Researcher: A tyrosine sits on a strand of the flagellar protein FliL from Acidithiobacillus, facing a 63-residue minibinder.

The target sequence is: MVLKKYKWWGLAVILLLLVSAGGWWWLTSPHDAAGKDPAVASEIPLPTFTLSVSSENGMTEYLVLGMTVVVKGRAELPKGWLIKQNPEIKAAILSSLLNLSDIKKINNSALIRREVRSAVSMDMAHILPHGYQVVHVYITKLLVQ

The starting binder is: SRQERRDIDYFQNFMALRRDILANDGGAAGARALADLHEEFVRFMQEVRRQNPELYRRFAAAA

Predicted starting complex, target first:
């Protein structure tokens, strides 16, 4: 009995230490909602946009623009939502891009590239379901043809 | 030439877009965006290599 009691007492002490360490770790872990909120990032590859622009020699050229929008929410955006919203997304963004008078300078101006990203971010913020936020817009393709 | 100037502008533009992605990202979304940009860059560089090998060497040295 004495040796059995000693072995069970030792096992109980080990288990208590493991539970106490685990509990202490849980209680001391940061629960800061602002810093470590369980946010899910989703990527929205936008349709390729083609805009006609006038060149210096009077010829029509086409600006081809590819972008990816990163959004944050509590869950991934459903793929059905992205498919259903594609025409609305395309129309809103195209309208905003056509209203940028200096968009033909986008190859040579970091300011214009920032204006494009900002316009796209604002358009997406209005289209996204409640509880989703735009994190950033990446320009991933930029060509004049 | 006009095509050479256009290719120089495109190269500089690829470098600027790459800097933007690297400056504003710390996750999988940025890595995927960088991969998409890299695919376009490789296609562009292959076309430059075919049409203007001297310019290709300049771009390859700068990248």
């Amino acid at each position: 009995m004495v040796l059995k009691k000693y072995k069970w007492w030792g096992l109980a002490v080990i288990l208590l230490l493991l539970v106490s360490a685990g509990g202490w770790w849980w209680l001391t872990s940061p629960h800061d909602a602002a810093g470590k909120d369980p946010a899910v990032a989703s990527e929205i590859p936008l349709p390729t946009f083609t805009l006609s622009v006038s060149s210096e020699n009077g010829m029509t050229e086409y600006l081809v623009l590819g972008m990816t929008v990163v959004v944050k929410g509590r869950a991934e955006l459903p793929k059905g939502w992205l498919i259903k919203q594609n025409p609305e997304i395309k129309a809103a963004i195209l309208s905003s891009l056509l209203n940028l008078s200096d968009i033909k300078k986008i190859n040579n101006s970091a300011l214009i590239r920032r204006e494009v990203r900002s316009a796209v971010s604002m358009d997406m913020a209005h289209i996204l379901p409640h509880g989703y936020q735009v994190v950033h817009v990446y320009i991933t393709k930029l060509l004049v043809q | 030439s006009r095509q050479e100037r256009r290719d120089i502008d495109y190269f500089q533009n690829f470098m600027a877009l790459r800097r933007d992605i690297l400056a504003n990202d710390g996750g999988a979304a940025g890595a995927r965006a960088l991969a998409d940009l890299h695919e376009e860059f490789v296609r562009f560089m292959q076309e430059v290599r075919r049409q203007n090998p001297e310019l290709y060497r300049r771009f390859a040295a700068a990248a």

How do they meet?

Modeller: Every structure and every effect on binding described here is a computational prediction, not a measurement. The binder's first helix lies along the target strand from His136 to Val144, which includes that tyrosine, Tyr138. Its second helix meets the same strand and reaches the target's Glu43 and Val70.

Researcher: Is it true that N24S with D25N would leave binding unaffected?

Modeller: No, predicted binding drops sharply. Binder Asn24, at the end of the first helix, rests against target His136, while Asp25 in the loop has no steady partner. The mutant cannot be placed reliably. Serine may be too short to reach the histidine, but the two mutations cannot be judged separately.

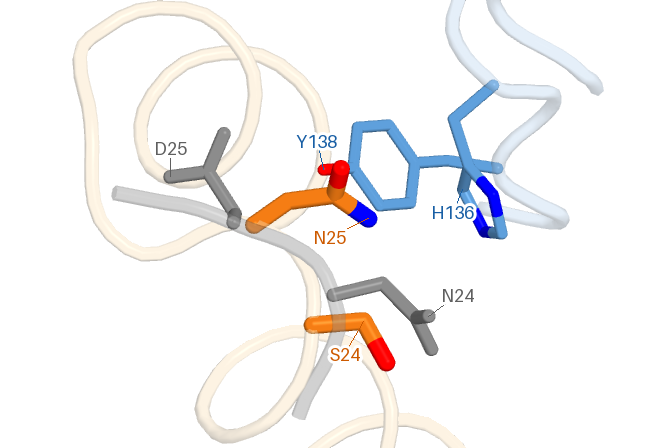
N24S and D25N are laid onto the earlier pose, with old side chains gray, new ones orange, and target His136 and Tyr138 blue. Throughout, dashed lines are the polar contacts of just the one model drawn; only those that persist from model to model count as bonds in the text.

Researcher: What does D9R do to the binder's affinity?

Modeller: It raises the predicted affinity, making this the best design so far. Asp9, in the first helix, has no lasting contact, whereas the longer arginine reaches target Val144. The binder also shifts, and its Asn24 gains a hydrogen bond to target Tyr138, so the benefit may be partly indirect. D9R carries forward.

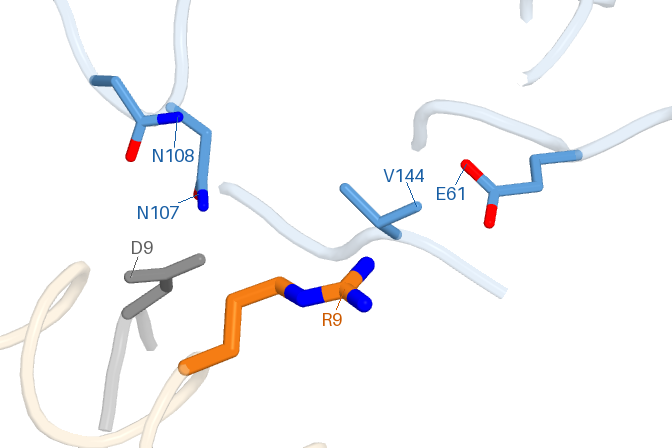
D9R is shown with target Glu61, Asn107, Asn108 and Val144.

Researcher: Assess whether L17F damages binding.

Modeller: It does; modelled binding suffers badly. Leu17, in the first helix, nestles against target Ile139, Lys141 and Leu142. With phenylalanine, no dependable pose emerges, which suggests that a rigid ring is too large for this spot despite being hydrophobic.

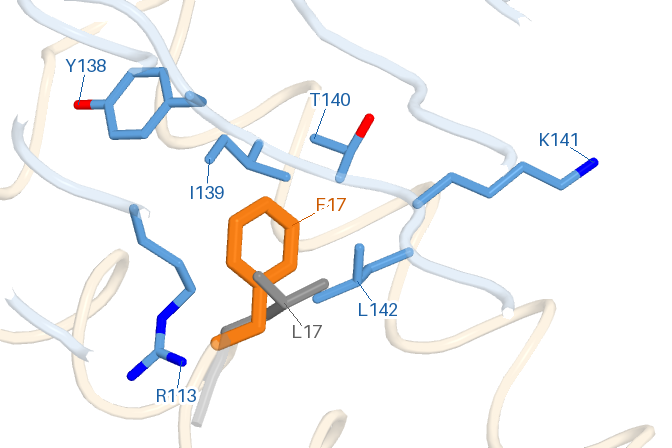
L17F is overlaid on the earlier pose beside target Ile139, Lys141 and Leu142.

Researcher: Tell me whether R9P improves affinity.

Modeller: No, computed affinity drops, so Arg9 stays. Proline gives up the contact with target Val144 and, lacking a backbone amide hydrogen, may disturb the helix. In the shifted pose, binder Tyr10 touches Val144 and hydrogen-bonds to its backbone, and binder Asn13 meets target Asn107, but these gains apparently fall short.

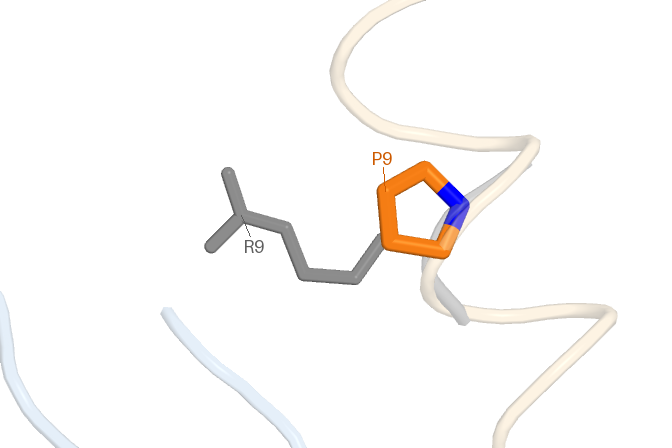
R9P is shown with the old binder laid onto the new pose.

Researcher: Briefly: L17A plus I21L, and binding?

Modeller: They impair it severely in the prediction. These first-helix positions normally cover the target strand, Leu17 around Ile139 and Leu142, and Ile21 on Tyr138. The mutant finds no convincing placement. Alanine probably leaves a hollow, and leucine branches differently from isoleucine; either could be responsible.

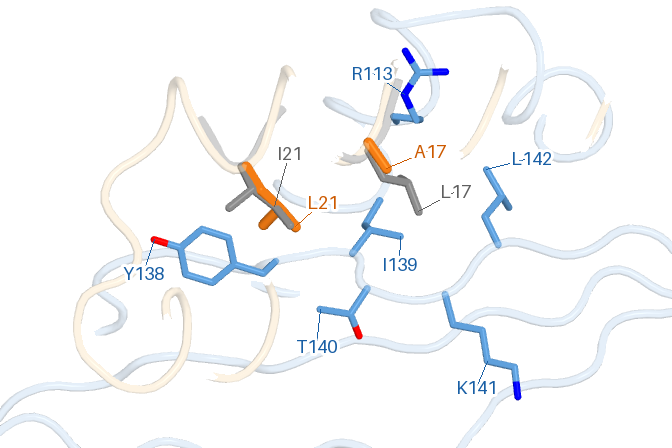
L17A and I21L are overlaid on the earlier pose near target Tyr138, Ile139 and Leu142.

Researcher: Would A29N with A33N tighten or loosen the grip on the target?

Modeller: They are predicted to loosen it greatly. In the second helix, Ala29 fits against target Glu43 and Val70, and Ala33 against target Tyr138. With two asparagines the pose becomes uncertain. Larger, polar groups plausibly crowd this close approach, though neither mutation is tested alone.

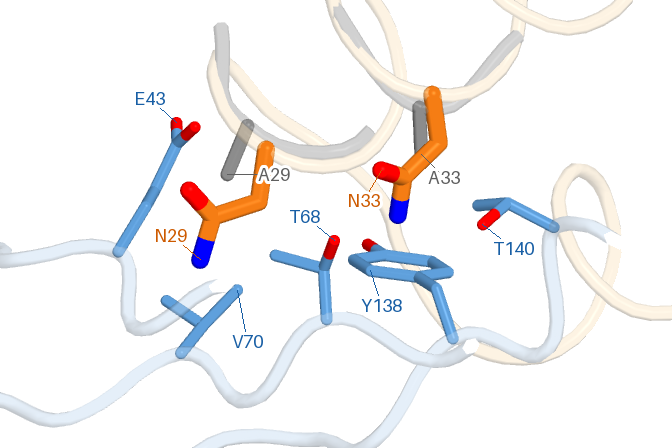
A29N and A33N are overlaid on the earlier pose near target Glu43, Val70 and Tyr138.

Researcher: Is it true that E40W would leave binding unaffected?

Modeller: No, binding is expected to drop. Glu40, in the second helix, lies against target Lys141. Tryptophan keeps that contact, adds target Leu143 and hydrogen-bonds to the backbone of target Thr140, while binder Tyr10 gains contacts with Val144. However, binder Asn24 loses its hydrogen bond to Tyr138, which may outweigh those additions.

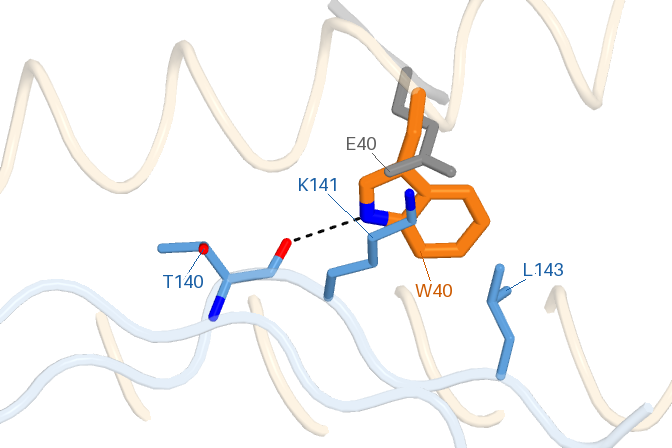
E40W is shown with target Thr140, Lys141 and Leu143.

Researcher: What do R32F and L37Y together do to affinity?

Modeller: They lower the predicted affinity a great deal. In the second helix, Arg32 forms a salt bridge with target Glu43, and Leu37 only grazes target Thr140. No trustworthy pose remains. Losing the charge pair is a plausible cause, but the bulk of either new ring could contribute.

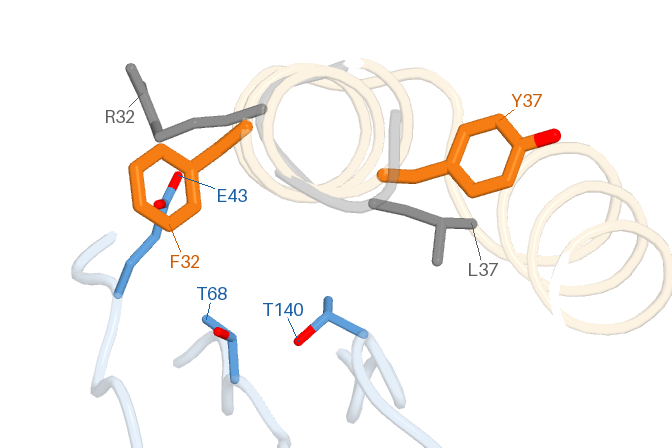
R32F and L37Y are overlaid on the earlier pose near target Glu43 and Thr140.

Researcher: Assess whether R32H alone damages binding.

Modeller: It does; predicted binding suffers heavily, and the binder has no reliable placement. Histidine is shorter than arginine and mostly uncharged, so this version of the binder seems to depend on the salt bridge to target Glu43.

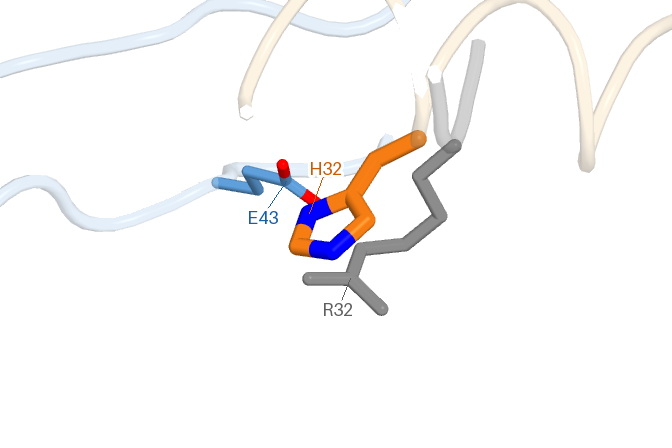
R32H is shown with target Glu43.

Researcher: Does N13Y improve affinity?

Modeller: No, modelled affinity falls steeply. Asn13, in the first helix, hydrogen-bonds to target Asn107 and to the backbone of target Leu142, also resting against that leucine. Tyrosine yields no credible pose, probably because its long ring cannot reproduce the compact amide's two bonds.

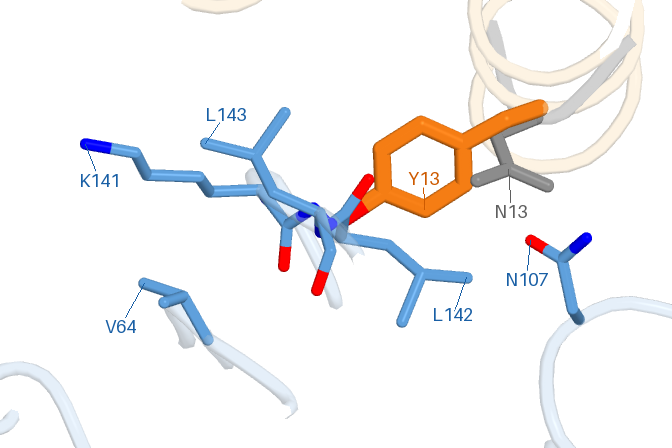
N13Y is overlaid on the earlier pose near target Asn107 and Leu142.

Researcher: Briefly: A29G and binding?

Modeller: It is predicted to impair binding greatly. Where Ala29 sits snugly against target Glu43 and Val70, glycine merely brushes Val70 and Tyr138. The binder moves, its Arg9 leaves Val144, and its Asn24 loses both His136 and Tyr138. The alanine methyl likely helps seat the binder, and may also steady the helix.

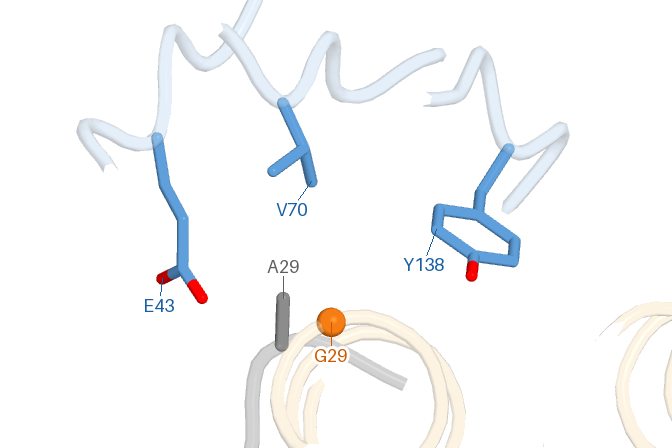
A29G is shown with target Glu43, Val70 and Tyr138.

Researcher: Would N24E with D25G tighten or loosen the grip?

Modeller: They tighten the predicted grip greatly, and both join D9R in the best design so far. Binder Asn24 touches target His136 and hydrogen-bonds to Tyr138; Glu24 lies against both and hydrogen-bonds to His136. Unlike Asp25, Gly25 engages Tyr138 through a backbone hydrogen bond, and binder Gly30 gains one too. The pose shifts, taking Arg9 off target Val144. Glutamate's reach and glycine's flexibility may let the loop settle around the tyrosine, but the credit belongs to the pair.

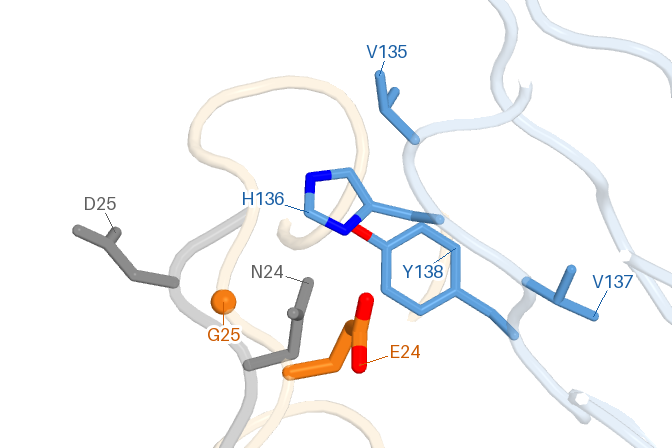
N24E and D25G are shown with target His136 and Tyr138.

Researcher: Is it true that I21W would leave binding unaffected?

Modeller: No, computed binding drops sharply. Binder Ile21 rests on target Tyr138, and tryptophan leaves the complex without a well-defined pose. Its double ring probably crowds the tyrosine that the neighbouring loop now holds.

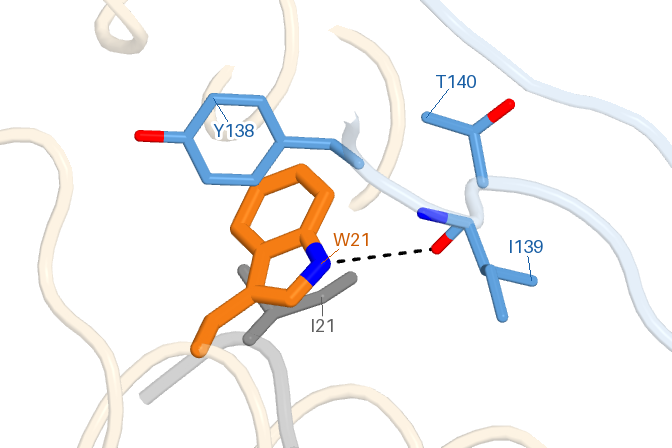
I21W is shown with target Tyr138, Ile139 and Thr140.

Researcher: What does R32H do to affinity in the current design?

Modeller: Nothing meaningful; predicted affinity holds steady, and Arg32 is kept. The pose adjusts, and histidine stays against target Glu43 with a hydrogen bond replacing the salt bridge. The same mutation is very costly without Glu24 and Gly25, so their contacts may provide enough support to tolerate it.

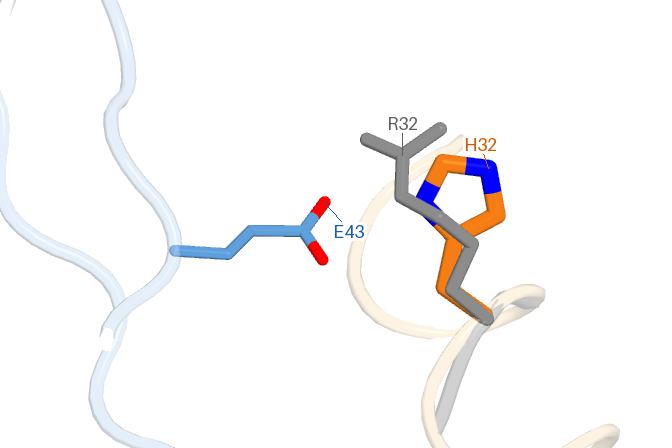
R32H is shown beside target Glu43.

Researcher: Assess whether E24D damages binding.

Modeller: It does; modelled binding suffers greatly. Aspartate loses the hydrogen bond to target His136 and scarcely reaches that residue or Tyr138. Binder Gly30 also loses its bond to Tyr138. Since the charge is unchanged, glutamate's extra methylene appears to be what matters.

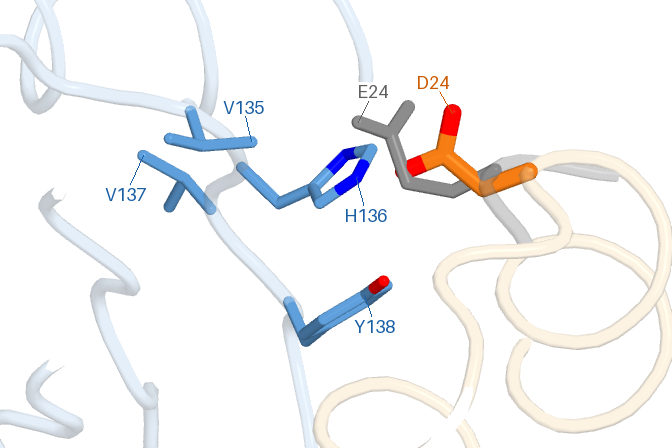
E24D is shown with target His136 and Tyr138.

Researcher: Tell me whether E40Q improves affinity.

Modeller: Yes, predicted affinity improves, and E40Q is carried into the best design so far. Glutamine stays against target Lys141 and adds a hydrogen bond to the backbone of Thr140, plausibly because its amide can donate where glutamate cannot. As the pose shifts, binder Tyr10 meets target Val144 and binder Asp36 leaves Thr140. Tryptophan also bonds to that backbone in an earlier design yet fares worse, so glutamine's smaller size may count too.

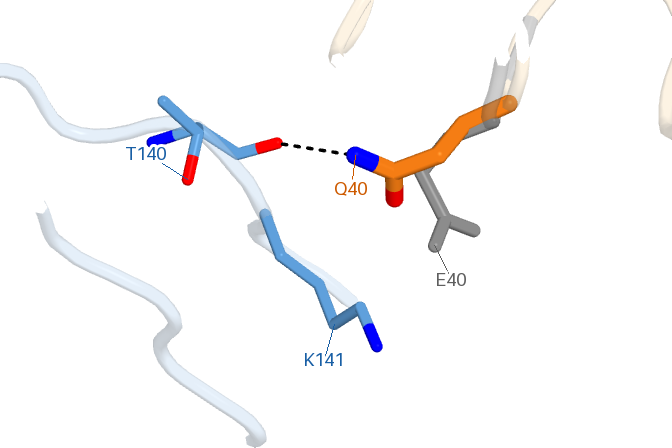
E40Q is shown with target Thr140 and Lys141.

Researcher: Briefly: R32Y and binding?

Modeller: It strongly impairs computed binding. Tyrosine touches target Glu43 and Thr68 but forfeits the salt bridge. Binder Tyr10, Glu24 and Ala29 also lose their packing against target Val144, His136 and Glu43, respectively. Taken with the histidine results, this suggests that mere contact with Glu43 cannot replace a polar bond.

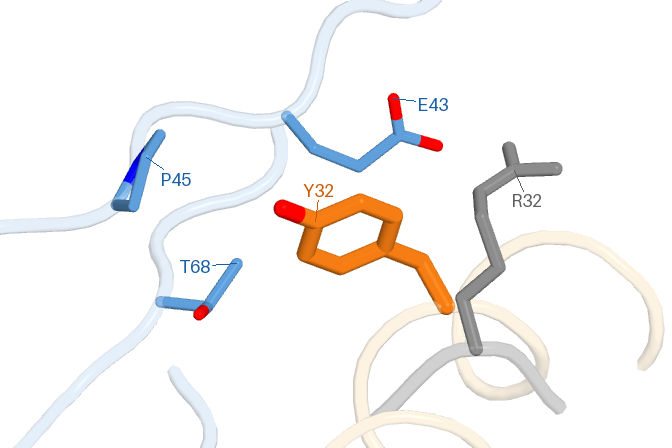
R32Y is shown with target Glu43, Pro45 and Thr68.

Researcher: Would G26A with Q40I tighten or loosen the grip?

Modeller: They are expected to loosen it greatly, so neither is kept. Gly26, in the binder's loop, only skims target His136 and Tyr138, while Gln40 engages target Thr140 and Lys141. The mutant has no dependable pose. Isoleucine's side chain cannot make glutamine's hydrogen bond, and alanine may strain the loop, but their shares are unknown.

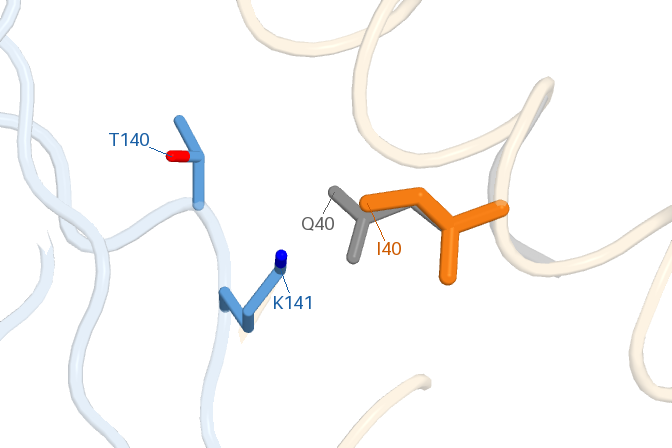
Q40I is overlaid on the earlier pose near target Thr140 and Lys141.

Researcher: Which design ranks highest overall?

Modeller: The one carrying D9R, N24E, D25G and E40Q. It is predicted to bind far better than the start, with a confidently modelled interface.

Its sequence is: SRQERRDIRYFQNFMALRRDILAEGGGAAGARALADLHEQFVRFMQEVRRQNPELYRRFAAAA

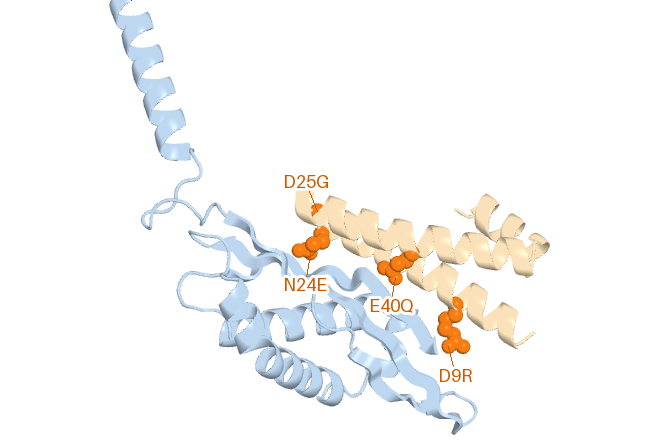
The final complex shows the target in pale blue and the binder in pale orange, with side chains that differ from the start as orange spheres.

Researcher: What does this target want from a binder?

Modeller: The predictions favor a close fit around target Tyr138 and His136. On the binder, that means isoleucine at 21, alanine at 33, and a glutamate at 24 long enough to reach the histidine, together with Gly25 and Gly30, whose backbones bond to the tyrosine. Nearby, Ala29 supplies a small methyl against target Glu43 and Val70.

Along the strand, they favor a medium-sized aliphatic side chain at binder position 17 and amides at 13 and 40 that bond to the target's backbone. Arginine at 32 is the most dependable partner for target Glu43; histidine is tolerated only in the design with Glu24 and Gly25. Binder Arg9 helps when introduced, although its contact does not persist. Binder Tyr10 lies on target Leu143 and Val144, and binder Asp20 pairs with target Arg113 and Arg117, but neither is tested by mutation.

The predictions disfavor large aromatic rings at binder positions 13, 17, 21, 32 and 40, proline at 9, and shorter side chains at 24 or 29. On this surface, suitable length and well-placed hydrogen bonds appear to count for more than added bulk.